The target is the glutaredoxin-like protein YDR286C homolog from Dictyostelium discoideum.

Target sequence: MLTKILNNFKSINIRFFTRPGCSLCQSAKEIIYPAVEEDFPTNRFTIEEIDIDKENNKQYFDKFKNDVPVGMIDQKIIFKHRIDEDKLYYDLETILRQQIKKEKEEKE

Starting nanobody sequence, numbered sequentially along the chain: EVQLVESGGGLVQPGRSLTLSCAASGFDFRDYDMGWYRQAPGKQRELVAAIALRTPTYADSVKGRFTISRDNAKNSIYLQMNSLRPEDTALYYCAAEDLLGEDDYWGQGTQVTVSS

The predicted pose of the binder on its target:
């Protein structure tokens, strides 16, 4: 097994913007965490929770205070307010397949 | 030891329904694309339906009639076959393909016969 092939594997980071006391945020966690942890391949996705009410997150508070929960990959919003579960899975799988295709092309 | 065990085949009348099941063991199920293939006598094996993690794809001949689904908690996939036709008669195989395309596994198959 070529170590180089395994080392090109790269996880996809989901930035998950939340705030304390947000019931929609709690509902979204109950969808996004099982999806990533149970239904997608291990280590292909990571979730970075960002509490927009924290002092060093002021830029995100100004941007998302009326929109949480918000999920982003890179600069693309993949959900906000409520998660449509079927759309979430479709979008995540599409992004993963594009990543895998890119990884295979880079092996050449 | 890797195993893919199909079940649910049988003899049914045209227009009826069947559900096929495939139970997998011996590998990390979430790392694999899963699918159903079939082979009728005198024909080449053909893809019927595949399911990556959740997104299905179907052969044109079965779209609207067959539904593939996946249950990672049970390490299983299913094929719901509705409005069965005699041309669906075939040996149906469960298959697993590693997402990197490095490993393939196949089941022994389950026979589906659609006849009056």
């Amino acid at each position: 097994m070529l170590t180089k092939i395994l080392n090109n594997f790269k996880s996809i980071n989901i930035r998950f913007f939340t705030r304390p006391g947000c019931s929609l945020c709690q509902s979204a966690k109950e969808i996004i965490y099982p999806a990533v942890e149970e239904d997608f391949p291990t280590n292909r996705f990571t979730i970075e929770e960002i509490d927009i009410d924290k002092e060093n997150n002021k830029q995100y508070f100004d941007k998302f205070k009326n929109d949480v929960p918000v999920g982003m990959i890179d600069q693309k919003i993949i959900f906000k307010h409520r998660i449509d579960e079927d759309k979430l899975y479709y979008d995540l799988e599409t992004i993963l397949r594009q990543q895998i295709k890119k990884e295979k092309e880079e092996k050449e | 030891e890797v195993q893919l065990v199909e079940s649910g085949g049988g003899l049914v009348q045209p227009g009826r329904s069947l559900t096929l099941s495939c139970a997998a063991s011996g590998f990390d199920f979430r790392d694999y694309d899963m699918g159903w293939y079939r082979q009728a006598p005198g024909k080449q094996r053909e893809l019927v339906a595949a399911i990556a993690l959740r997104t299905p794809t179907y052969a044109d001949s079965v779209k609207g009639r067959f539904t593939i689904s996946r249950d990672n908690a049970k390490n299983s996939i299913y094929l719901q076959m509705n409005s069965l036709r005699p041309e669906d008669t075939a040996l149906y195989y469960c298959a697993a393909e590693d997402l990197l395309g490095e490993d393939d596994y196949w089941g022994q198959g389950t026979q589906v016969t659609v006849s009056s």

All structures and binding effects described here are predicted by computation and have not been measured.

Round 1 tests T55Q in the binder's CDR2, and predicted affinity stays about the same. Glutamine extends a polar group farther than threonine, but neither design can be placed reliably on the target. The starting design remains the parent, the design on which the next mutation is made.

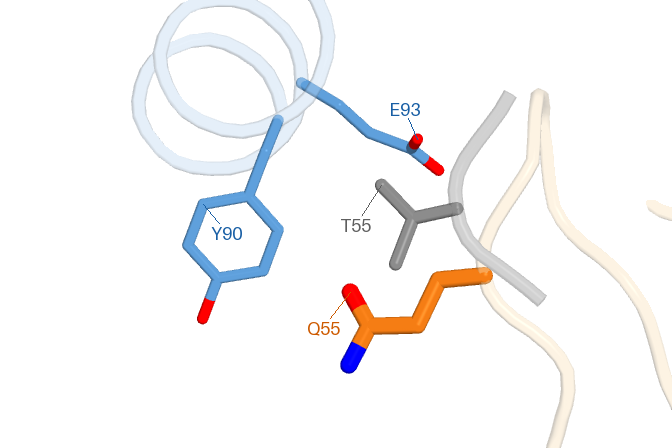
T55Q, with the old side chain in gray, the new one in orange, and target residues Tyr90 and Glu93 in blue. Only one of the repeated predictions is pictured each time, with dashes for its possible hydrogen bonds; the description keeps to bonds found in a majority of the models.

In round 2, R30Q in CDR1 is predicted to weaken binding. The mutation removes a positive charge, which may matter to this target, although there are no dependable contacts to confirm it. The binder keeps Arg30.

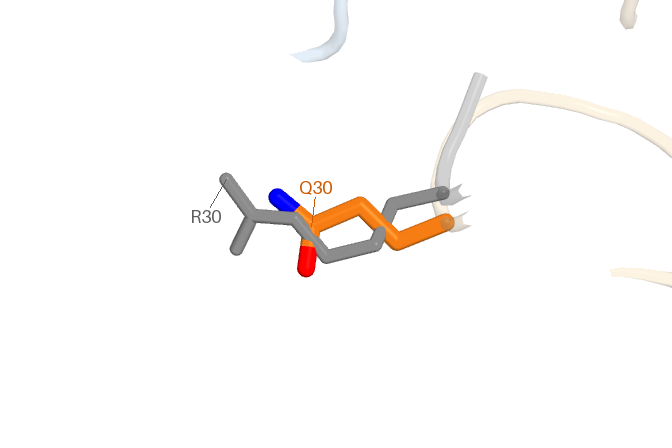
R30Q, with the old binder superimposed on the new pose.

Round 3 makes A52N in CDR2, and the modelled interaction gets weaker. The binding geometry is uncertain before and after, so it is only an inference that the larger, polar amide fits poorly. The mutation is dropped.

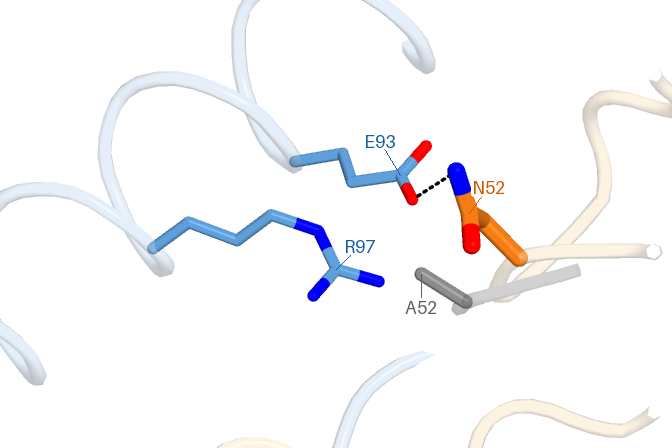
A52N, shown with target residues Glu93 and Arg97.

Round 4 introduces L99W in CDR3, which is expected to make little difference to binding. The large aromatic side chain does not settle the nanobody into a defined position, and the parent retains leucine.

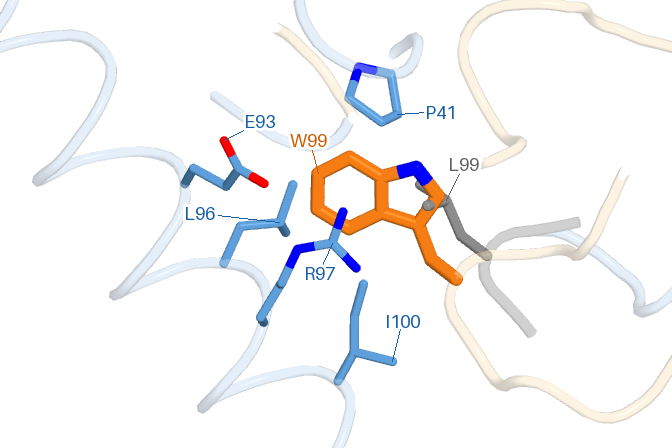
L99W, with target residues including Leu96, Arg97 and Ile100.

In round 5, R54K in CDR2 leaves predicted affinity essentially unchanged. Lysine preserves the positive charge and much of the reach of arginine, which may explain the tolerance, though contacts remain unresolved. The parent is kept.

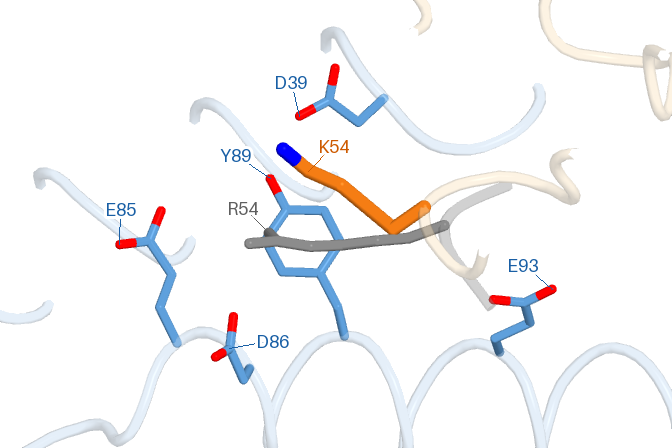
R54K, with target residues including Glu85, Asp86 and Tyr89.

Round 6 tries T55Y, which is expected to hurt binding. Neither design has a trustworthy placement. Since glutamine is tolerated at this CDR2 position, the bulk or rigidity of the ring is a possible cause, and threonine stays.

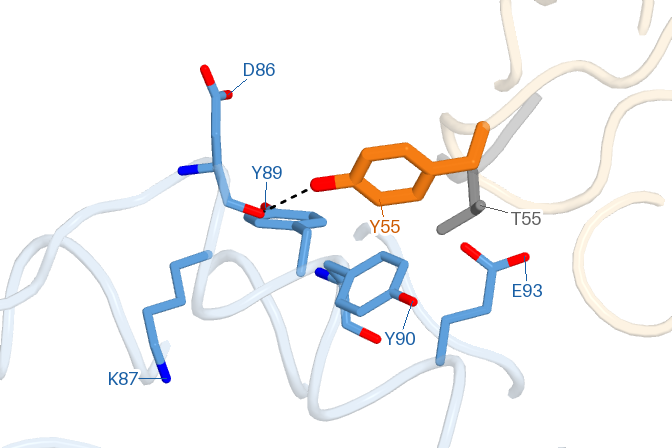
T55Y, with target residues including Tyr89, Tyr90 and Glu93.

With R54L in round 7, predicted affinity falls. The contacts are again uncertain, but the contrast with lysine suggests that a hydrocarbon side chain cannot stand in for a positive charge here. The mutation is discarded.

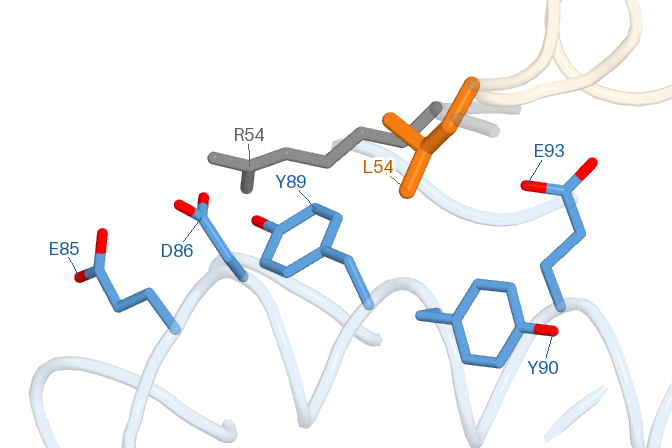
R54L, with target residues including Glu85, Asp86 and Tyr89.

Round 8 makes E97R in CDR3, and the modelled interaction is about as strong as before. Reversing the charge yields no well-defined complex and gives no sign of a charge preference at this position. The binder keeps Glu97.

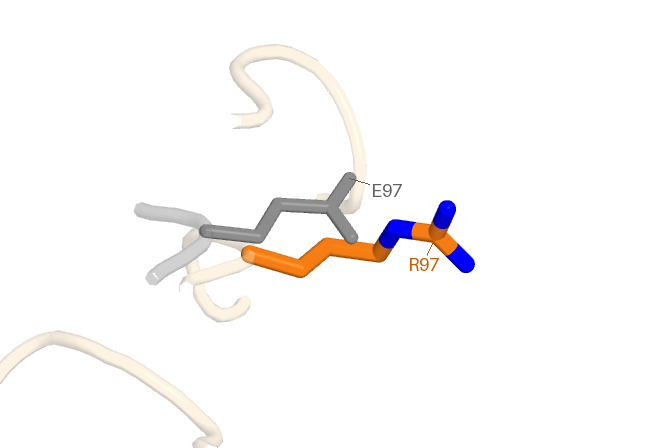
E97R, with no target residue near enough to draw.

In round 9, R54S is predicted to weaken binding. No reliable contacts are available, but small, polar serine shares with leucine the lack of a charge, which again points to a basic side chain. The starting design is still the parent.

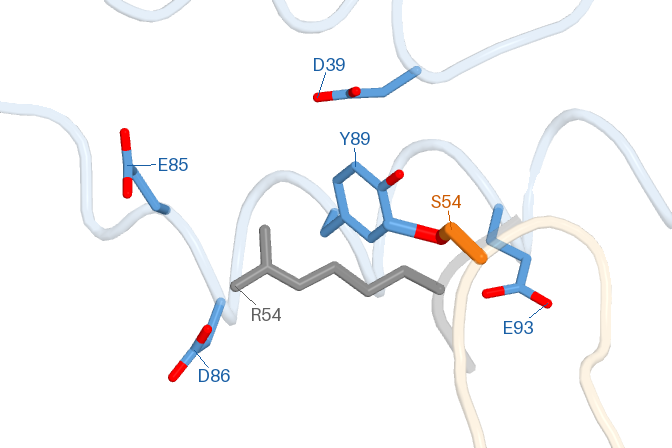
R54S, with target residues including Asp39, Glu85 and Asp86.

Round 10 introduces L53F in CDR2, which is predicted to strengthen binding. Where the leucine design has no dependable placement, the binder's Phe53 now rests against target Phe40 and Pro41 in a loop and Glu93 and Leu96 in a helix. A flat aromatic ring suits the nonpolar surfaces of phenylalanine, proline and leucine, and it can also lie along the carbon stem of glutamate. It plausibly anchors the nanobody by spanning the loop and the helix. This design becomes the parent.

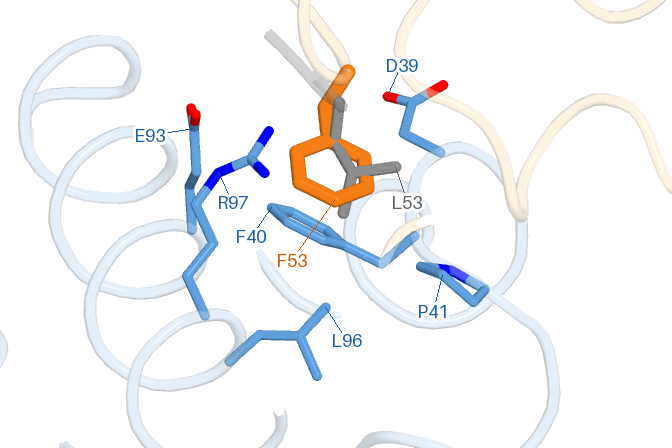
L53F, with target residues including Phe40, Pro41, Glu93 and Leu96.

In round 11, D104L in CDR3 is expected to hurt binding slightly. The binder's Asp104 makes no consistent contact with the target, yet with leucine the placement becomes uncertain. Direct contacts do not explain this, and an effect on loop shape is only a possibility. Aspartate is retained.

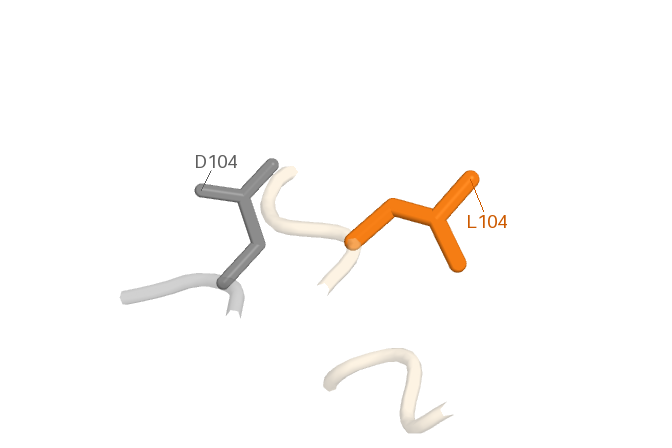
D104L, with no target residue close enough to show.

Round 12 applies R54S to the parent carrying Phe53, and predicted affinity falls sharply. In that parent, the binder's Arg54 forms salt bridges with target Glu85 and Asp86 and lies against Tyr89. Serine has neither the charge nor the length to do the same, and the mutant loses its defined binding mode. These contacts offer a likely reason for the earlier tolerance of lysine but not leucine or serine. Arginine stays.

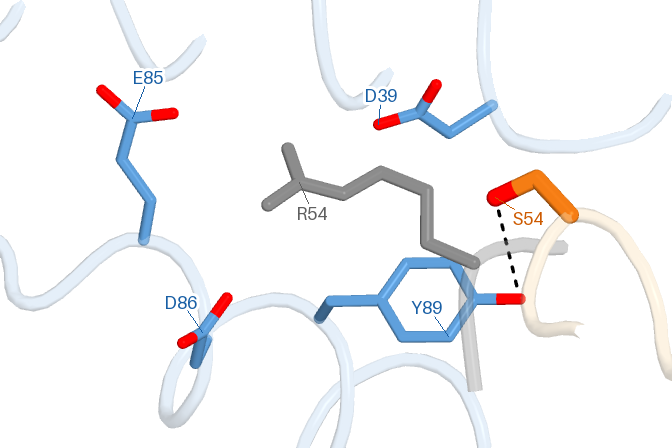
R54S, shown with target residues Asp39, Glu85, Asp86 and Tyr89.

Round 13 tests A52F, and the modelled interaction gets much weaker. The binder's Ala52 only grazes target Glu93 and Arg97, and with phenylalanine the complex can no longer be modelled with confidence. Together with the asparagine result, this suggests that there is little room beside the binder's Phe53 for a larger side chain, whether polar or hydrophobic. The mutation is rejected.

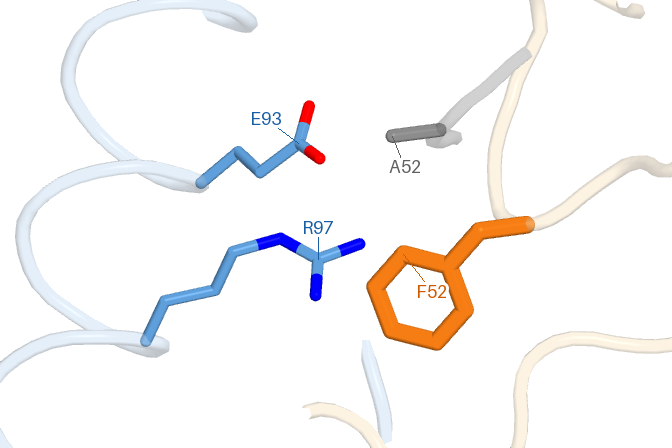
A52F, shown with target residues Glu93 and Arg97.

Round 14 revisits T55Q on the current parent, with no appreciable change in predicted affinity. The binder's Thr55 hydrogen bonds to target Glu93, whereas Gln55 hydrogen bonds to target Tyr90 and packs against it. Elsewhere, binder Leu100 gains contact with target Thr3, while binder Arg54 loses its salt bridge to target Asp86. The gains and losses appear to cancel, and the mutation is not carried forward.

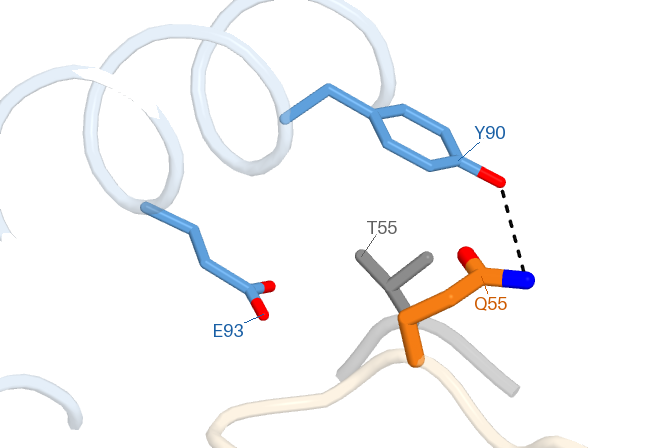
T55Q, shown with target residues Tyr90 and Glu93.

In round 15, G101S in CDR3 is predicted to weaken binding. The binder's Gly101 makes only glancing contact with target Lys104, and the serine design has no reliable placement. So light a contact explains little. Glycine may allow a backbone turn or a close approach that serine hinders, and it is kept.

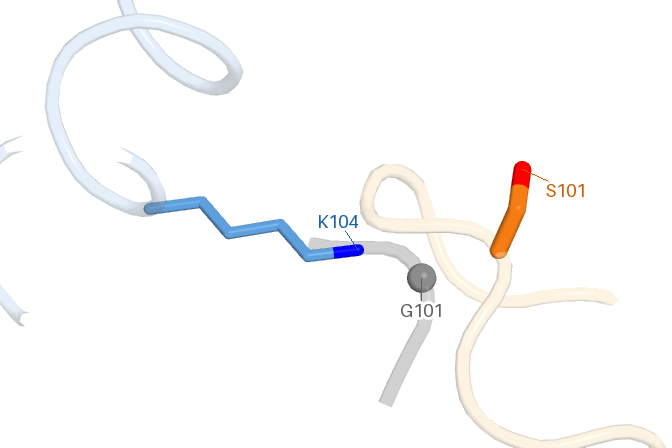
G101S, shown with target residue Lys104.

Round 16 makes A52G, and predicted affinity rises. Like alanine, the binder's Gly52 just brushes target Glu93 and Arg97, and the hydrogen bond from binder Thr55 to target Glu93 is lost, so no new contact accounts for the gain. Removing the methyl group may relieve crowding or let CDR2 adopt a more favorable shape, consistent with the penalties for asparagine and phenylalanine. The design with Gly52 and Phe53 becomes the parent.

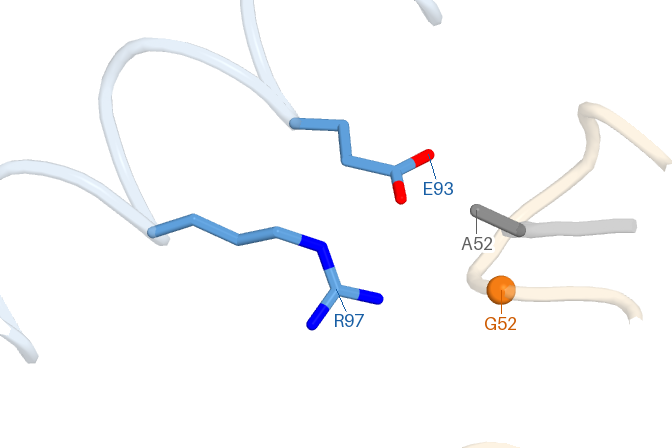
A52G, shown with target residues Glu93 and Arg97.

Round 17 introduces L100Y in CDR3, which is expected to help binding. In the parent, the binder's Leu100 offers only a backbone hydrogen bond to target Lys104. Tyr100 keeps that bond, packs against target Ile100 and Lys104, and hydrogen bonds to target Arg44 and Glu103. Tyrosine probably suits this mixed surface because its ring covers nonpolar atoms while its hydroxyl can both donate and accept hydrogen bonds with charged neighbors. The mutation is adopted.

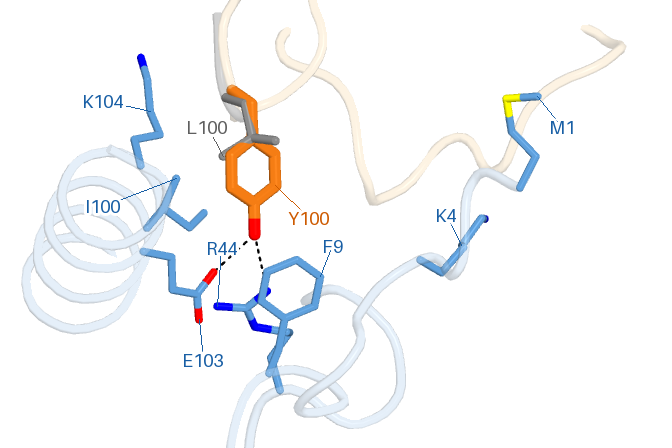
L100Y, with target residues including Arg44, Ile100, Glu103 and Lys104.

The best design combines A52G, L53F and L100Y. It is predicted to bind far more strongly than the starting nanobody, and its interface is modelled with moderate confidence.

Final sequence: EVQLVESGGGLVQPGRSLTLSCAASGFDFRDYDMGWYRQAPGKQRELVAAIGFRTPTYADSVKGRFTISRDNAKNSIYLQMNSLRPEDTALYYCAAEDLYGEDDYWGQGTQVTVSS

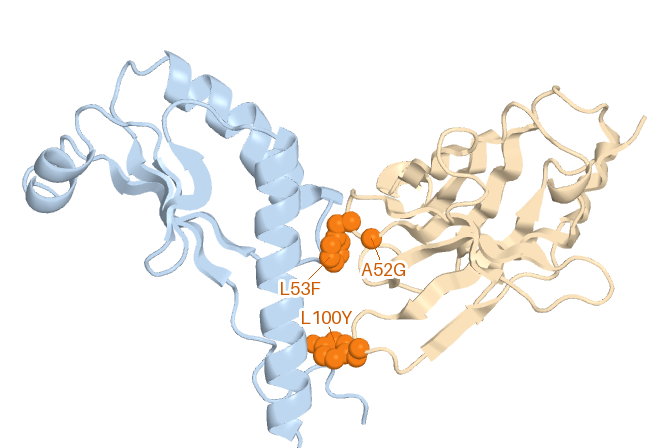
The final complex, with the target in pale blue, the binder in pale orange, and the side chains that differ from the start as orange spheres.

The predictions favor a binder with aromatic side chains in both CDR2 and CDR3, supported by complementary charges. Binder position 53 favors phenylalanine against target Phe40, Pro41 and Leu96. Position 100 favors tyrosine, which combines packing on target Ile100 and Lys104 with hydrogen bonds to Arg44 and Glu103. Position 54 calls for a long, positive side chain facing target Glu85 and Asp86. Arginine fills that role, and lysine is tolerated in the starting design, the only background in which it is tested.

The binder's Arg30 also appears worth preserving. In the final model it hydrogen bonds to target Thr42 and to the backbone of Glu37, Glu38 and Phe40, which may explain the predicted cost of glutamine there. Further support comes from binder Asp33 in a salt bridge with target Arg97 and framework Asn72 in a hydrogen bond with target Asp39, both untested by mutation, and from binder Leu99 against target Ile100.

Among the residues tried, the predictions favor glycine at binder positions 52 and 101. They argue against larger side chains at those sites, tyrosine at 55, loss of the positive charge at 30 or 54 and, more mildly, leucine in place of the binder's Asp104.